Scientist: The target is a TlpA family protein disulfide reductase from Myxococcota.

Target sequence: MAVRSALVLLAACGATSRAPRAPVSAADAPMLPTLSFRTTSQSTWTSDGARGHVIVLDVWATYCKPCRKAFPKLAALSAGRPDLVVVGISVDDEDATVTQFLSEVPASFTIARDPTHTVETGPLKIAALPTVLVVDRQGRIRLRIDQMVESDYDDLHAVVDALRAE

Starting binder: DEEEVKKMLIMMFFATRKMILELKEKLKKKIKEGKENDPEAKEIKKTIKELEELLKELYGIIDPEDINKGSEIGIEFYEKRPEYLELMQ

Computed backbone of the complex, before any changes:
């Protein structure tokens, strides 16, 4: 097996916008690190406080065009699922930039800010935008979609509902 | 040619994103030291804002599906041009 053959196989898997997605088993899933963020409504959101819920974390930025297009889809995911926690974590450096963006693109779900860059520079090492994490009721990361694209939303819905039924 | 221009734009995107992440690491250190308002931290914030404006423009030019595919194509690209491997660290 040449190294080039292994790289081609990896590229082919990514070229299909990722193979059909299934949640990581509870036994194999890593724990979400402890997170604490100030929301745009001036409350505090914590990962520990959301324990017991299925959580969708959307890591986004105002300069990220596909992130903007995700907002109505994330709102639809949240609608009719009162047991689901959806949080958009902005990686923008300035709070005013986020506030201005939201005046033009309202979010129907919680928006939190990460001014100390903990999701990008901490254990999650978020490098691509948007990145979406789905966390089960016990705080395990059961799905991670880096650089999420339009074709990923059906899988996102399916995994969320599967975890809600656990 | 057109394919080479597309690859160049994708490389600019990832290089710009990597530069932002490196600057955010420096800014995180400044914040921990209580120096988030010193002149170097202010210059870092200004540079991040300029790079974010560039990313915003690149998002307007590059198809998001091509950015997604480009991260995998970028692995093969860096093997042929090892000088860019430092940009991924």

All structures and binding outcomes here are computed predictions, not assay measurements.

What happens in the first candidate, with binder changes K24Y, K45Y, E65D and N68Q?

Colleague: A large predicted loss, with no reliable placement on the target. In the starting binder, K24 on helix 1 forms a salt bridge with target E120, which tyrosine cannot do. K45 only grazes target D93, while on helix 3, E65 rests against target V149 and N68 hydrogen-bonds to the backbone of target Q147. No single change can be blamed.

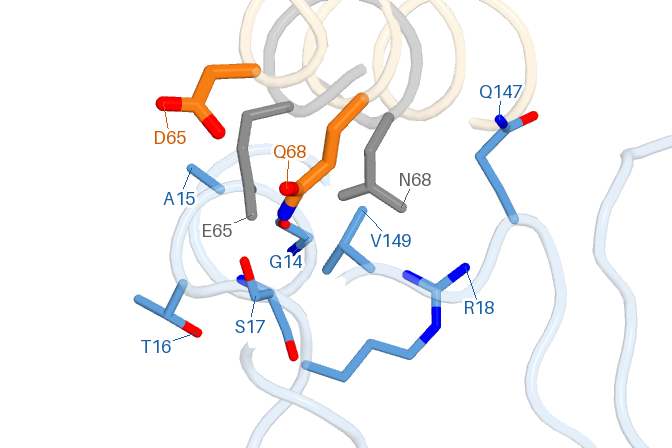
N68Q and E65D overlaid on the earlier pose near target Q147 and V149, with old side chains gray, new ones orange and target residues blue. Only one of the repeated predictions is pictured each time, with dashes for its possible hydrogen bonds; some don't hold up in repeat predictions, and the text doesn't count them.

Scientist: What about Y59F with E79Q?

Colleague: The binder is much less likely to bind, by the model, and its position becomes uncertain. Y59, on helix 2, lies against target Y63, C64, K65 and P66. Phenylalanine keeps the ring, so the hydroxyl may matter, although E79, which has no steady contact, changes too.

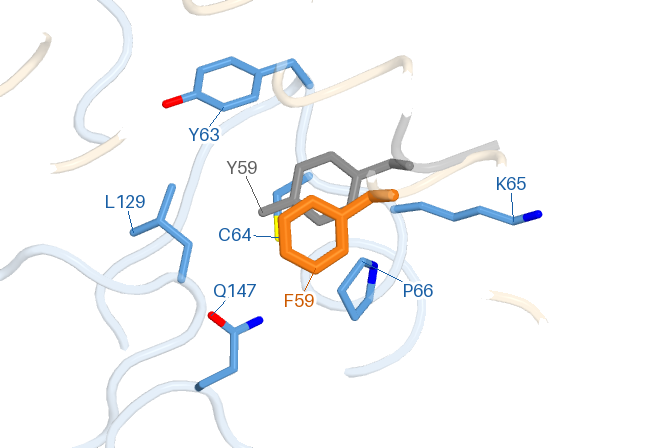
Y59F overlaid on the earlier pose beside target Y63, C64, K65 and P66.

Scientist: And R17G with N68Y?

Colleague: They are expected to hurt badly, leaving no trustworthy pose. Binder R17, on helix 1, pairs with target E120 and hydrogen-bonds to target Y63 and the A127 backbone. Glycine removes that side chain and may loosen the helix, while tyrosine adds bulk where N68 meets target Q147.

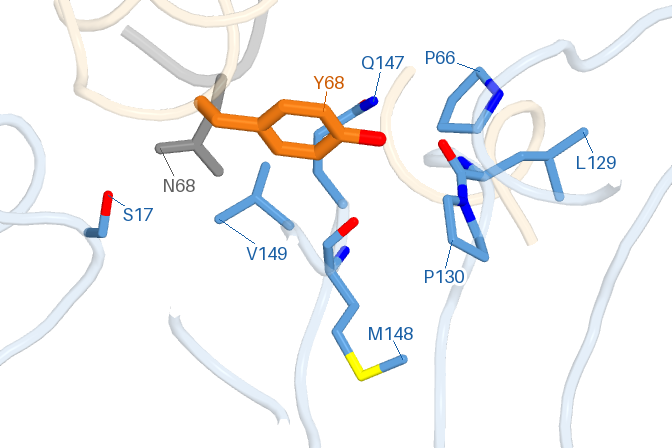
N68Y overlaid on the earlier pose near target Q147, M148 and V149.

Scientist: How do I20A and G60D fare?

Colleague: They give a predicted gain and form the current lead. Binder position 20 has no steady contact before or after, and D60 on helix 2 just brushes target K65, possibly a favorable meeting of charges. The pose shifts, costing binder K24 its hydrogen bond to the target V91 backbone and binder K28 one to target T121. These contacts don't clearly explain the gain.

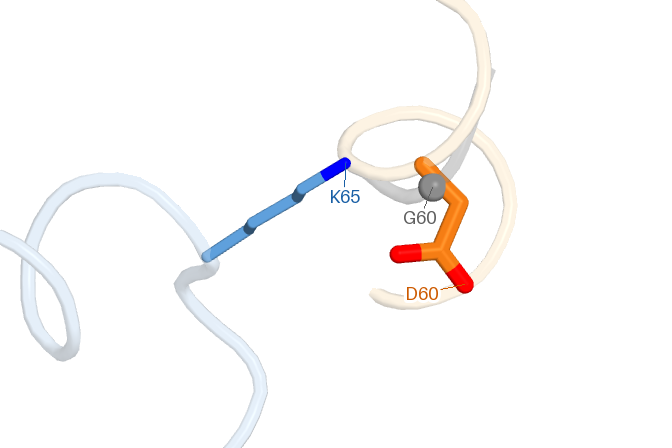
G60D near target K65, with the old binder overlaid on the new pose.

Scientist: What do K49H and K56T do to that lead?

Colleague: It is predicted to bind far more weakly, with no dependable pose. On helix 2, K49 forms a salt bridge with target E94, and K56 lies along target Y63. Histidine is shorter and mostly neutral, and threonine is short and branched, so both contacts could suffer.

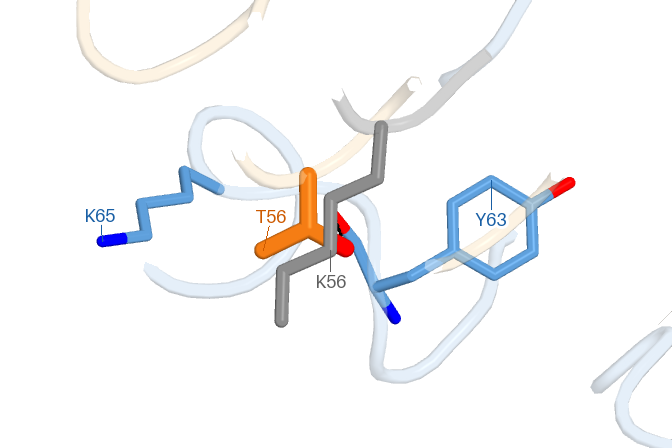
K56T beside target Y63 and K65.

Scientist: Suppose we take K45R and I73E.

Colleague: The pair is predicted to be advantageous and joins the current lead. Binder position 45 on helix 2 goes from no steady contact to grazing target D93, whose charge could suit arginine. Position 73 on helix 3 has no steady contact either way, so the contacts explain little.

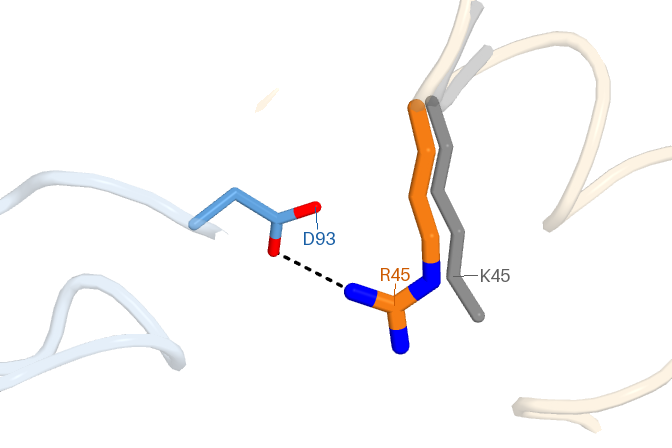
K45R near target D93.

Scientist: What about R17M and K28W?

Colleague: A large predicted loss. In the current lead, R17 rests on target A127 and A128, whereas methionine hardly reaches A127. Farther along helix 1, W28 leans on target T121 but lacks the backbone hydrogen bond K28 makes there. The binder shifts, bringing its Y78 against target A128, while its E65 leaves target V149 and its N68 loses the bond to target Q147. Greasier side chains seem a poor trade here.

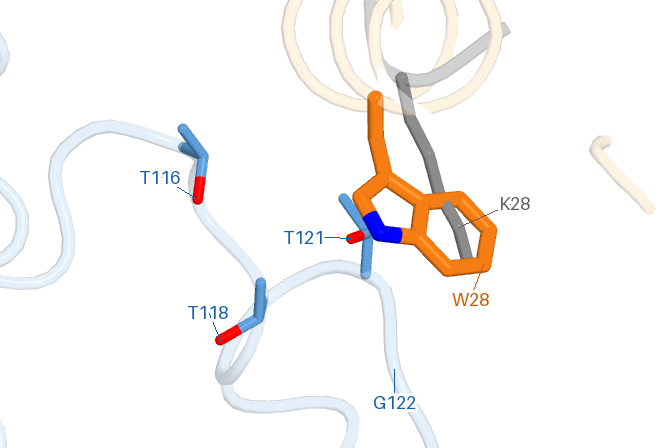
K28W near target T116, T118, T121 and G122.

Scientist: How about R17L, K56N, Y59V and E65Q together?

Colleague: They are predicted to be very damaging, and the model cannot settle on a placement. Binder positions 17 and 56 lose reach and charge, and 65 loses its charge beside target V149. Valine probably cannot cover target Y63, C64 and P66 as the Y59 ring does.

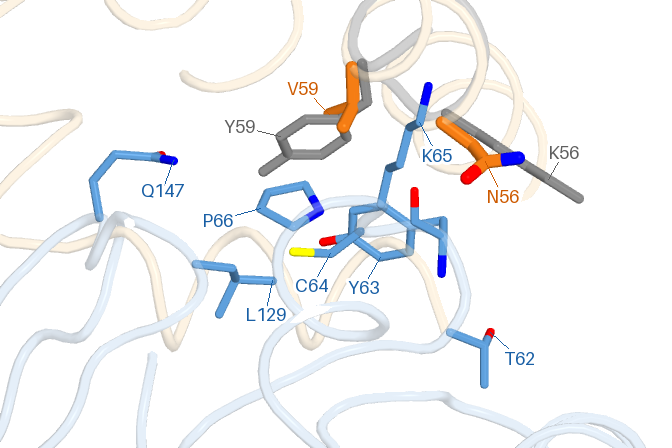
Y59V and K56N overlaid on the earlier pose near target Y63 through P66.

Scientist: And R17F, L27Y, Y59F and D60Q?

Colleague: Binding becomes far less likely, by the model, with no credible pose. In the current lead, D60 forms a salt bridge with target K65, which neutral glutamine cannot keep. Binder L27 only skims target H117. R17 again loses its charge and Y59 its hydroxyl, so several causes are plausible.

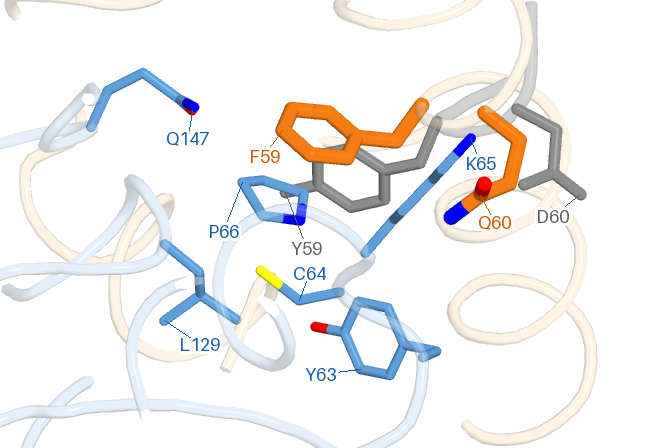
Y59F and D60Q overlaid on the earlier pose near target Y63 through P66.

Scientist: What follows from L21I, K24L, K56M and Y59E?

Colleague: This candidate is predicted to bind much more weakly and has no convincing placement. Binder L21 on helix 1 fits against target E120 and A127, and isoleucine alters that shape. K24L gives up the salt bridge to E120. Beside target Y63, K56M removes a charge and Y59E replaces a ring with an acid.

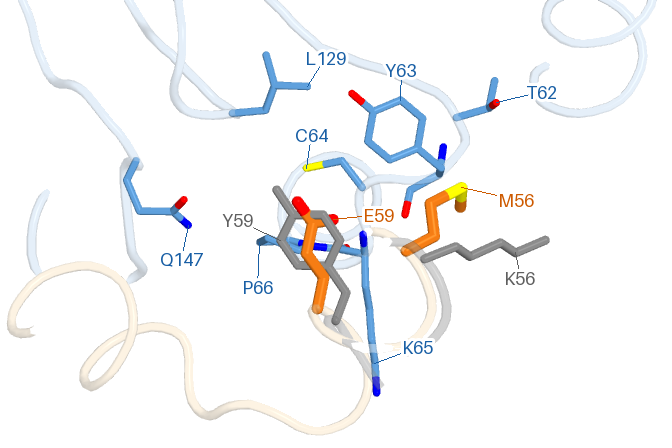
Y59E and K56M overlaid on the earlier pose near target Y63 through P66.

Scientist: Take L21A, L55M, D60G and N68D.

Colleague: The predicted loss is large, and the pose is unresolved. Alanine shrinks binder position 21 against target A127, methionine reshapes position 55 against target Y63, and glycine cannot pair with target K65. Binder D68 also lacks the amide donor that N68 offers the target Q147 backbone, and may be repelled by target D146.

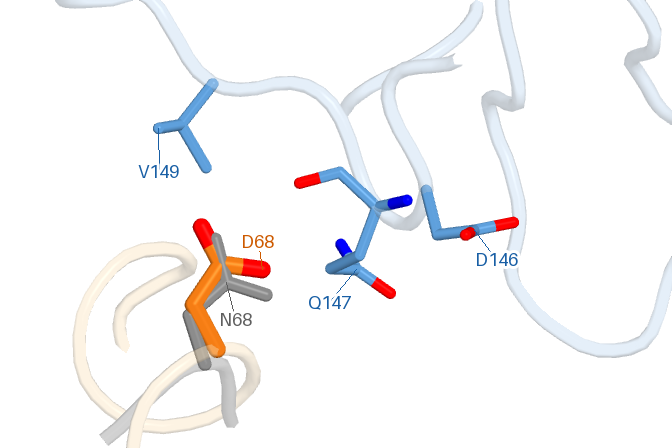
N68D overlaid on the earlier pose near target D146, Q147 and V149.

Scientist: What about L55A with P64G?

Colleague: Those are expected to hurt greatly, with no reliable pose remaining. Binder L55 sits against target Y63, and binder P64, on helix 3, against target P66. Both changes strip away nonpolar surface, and glycine may also loosen a backbone that proline holds rigid.

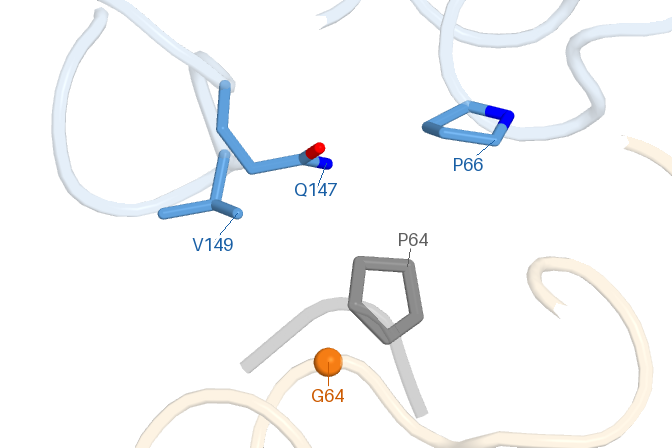
P64G overlaid on the earlier pose near target P66, Q147 and V149.

Scientist: And E52I with L55F?

Colleague: A predicted loss, though a more moderate one. Both helix 2 positions touch target Y63 before and after, so the contacts don't reveal the cause. Making this patch more hydrophobic does not appear to be enough.

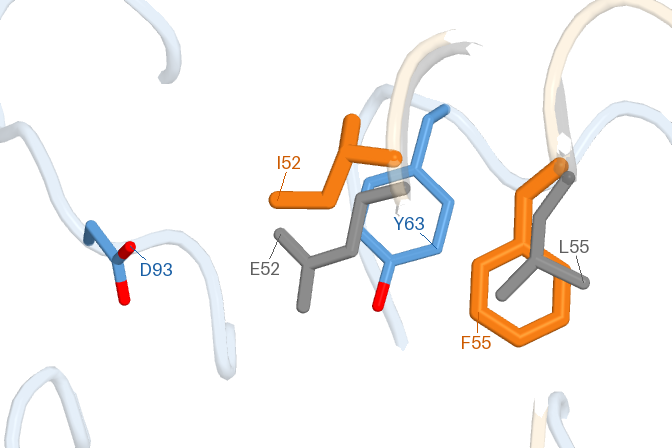
E52I and L55F near target Y63 and D93.

Scientist: How do K7E, N68K, S71Y and I75T fare?

Colleague: This candidate is predicted to bind more tightly and becomes the current lead, with all four changes. Binder K68 keeps the hydrogen bond to the target Q147 backbone, adds one to the D146 backbone, touches V149 and forms a salt bridge with D152. Also on helix 3, Y71 lies on target A127 and A128 and hydrogen-bonds to the A127 backbone, where serine had no steady contact.

Binder R17 leaves target A128, regains its bonds to Y63 and E120, and rests on L129. Binder positions 7 and 75 have no steady contact before or after. The added reach at 68 and 71 plausibly helps, but neither change is isolated.

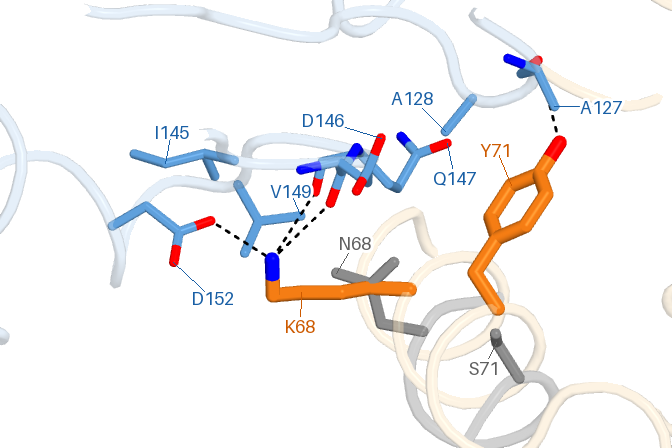
N68K and S71Y near target A127, A128, D146, Q147, V149 and D152.

Scientist: What do K24R and P64R do?

Colleague: They are predicted to be severely damaging, and the placement becomes unreliable. Binder K24 lies against target H117 and pairs with E120; arginine keeps the charge but has a broader tip. At binder position 64, a long charged chain replaces the compact ring against target P66. Either could spoil the fit.

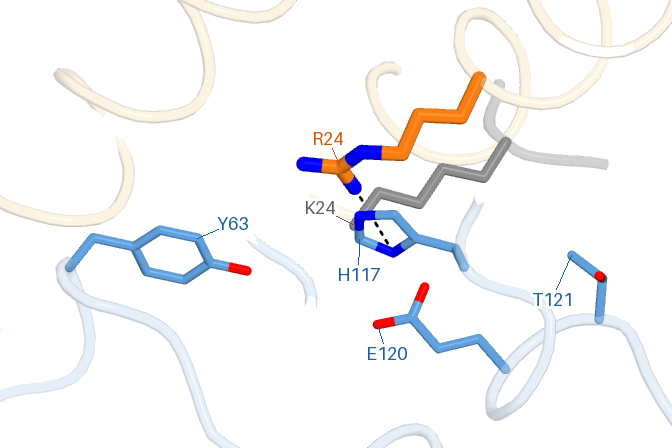
K24R near target Y63, H117, E120 and T121.

Scientist: And R17Q with K28E?

Colleague: The model rates this candidate less likely to bind. Binder Q17 keeps the hydrogen bond to the target A127 backbone but loses Y63, E120 and L129. Binder E28 touches target T121 without lysine's backbone bond. As the pose shifts, binder Y59 meets target K65 and binder Y71 meets target D146. However, the binder loses L21's contact with target A127, E25's salt bridge with target K125 and E52's hydrogen bond to target Y63. Both positions seem to suit long, positive side chains.

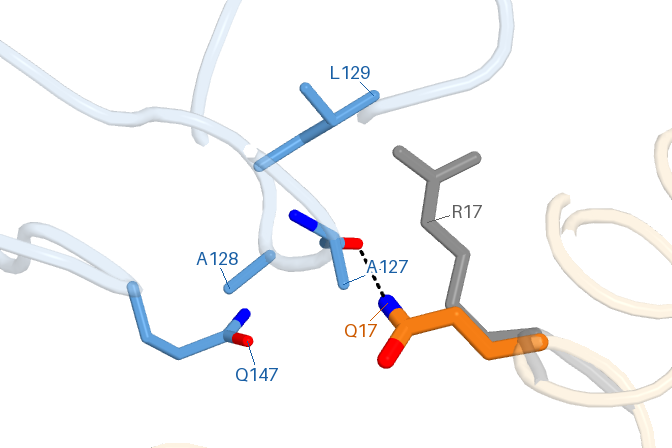
R17Q near target A127, A128 and L129, with the old binder overlaid on the new pose.

Scientist: What about K56Y, Y59E, P64L and Y71L?

Colleague: A large loss is predicted, with no dependable pose. Binder position 56 gains bulk beside target Y63, while 59 and 64 lose their rings against target P66. Leucine at 71 lacks tyrosine's ring and hydroxyl for meeting target A127. Their separate effects are unknown.

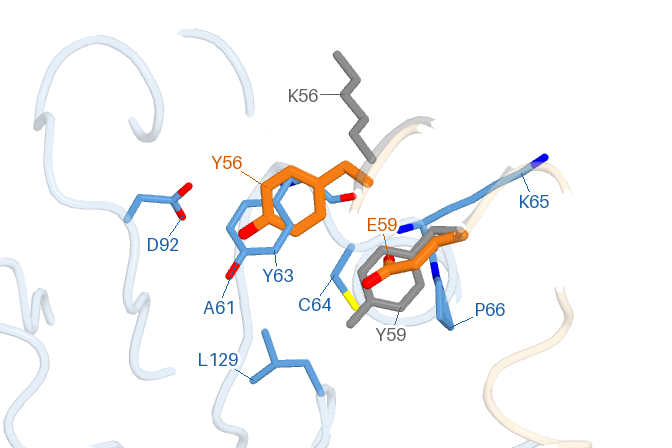
K56Y and Y59E overlaid on the earlier pose near target Y63 through P66.

Scientist: Which design comes out best overall?

Colleague: The current lead, carrying K7E, I20A, K45R, G60D, N68K, S71Y, I73E and I75T. It shows a large predicted gain over the start, and its interface is modelled with confidence.

Final binder: DEEEVKEMLIMMFFATRKMALELKEKLKKKIKEGKENDPEAKEIRKTIKELEELLKELYDIIDPEDIKKGYEEGTEFYEKRPEYLELMQ

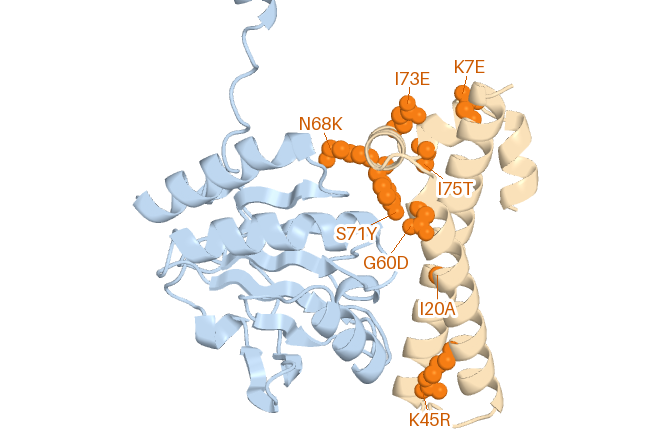
The final complex, with the target pale blue, the binder pale orange and side chains that differ from the start as orange spheres.

Scientist: So what does this target want from a binder?

Colleague: The predictions favor long, positive side chains on binder helix 1: R17 and K24 pairing with target E120, and K28 reaching the T121 backbone. Alongside them, binder L21 supplies nonpolar contact with target A127, and binder E25 pairs with target K125.

On helix 2, they favor E52, L55, K56 and Y59 around target Y63, with the Y59 ring extending to C64 and P66, and binder K49 opposite target E94.

On helix 3, they favor compact P64 against target P66, with E65 and I67 against target V149 and Q147. Binder position 68 suits a long, positive donor that reaches the target backbone and D152, and 71 suits tyrosine over target A127 and A128.

They disfavor removing those positive charges, trimming the nonpolar contacts or replacing Y59, and even conservative swaps appear in candidates with large predicted losses. The gains come mostly from changes at positions with no steady prior contact. Since every candidate combines changes, these preferences remain inferences.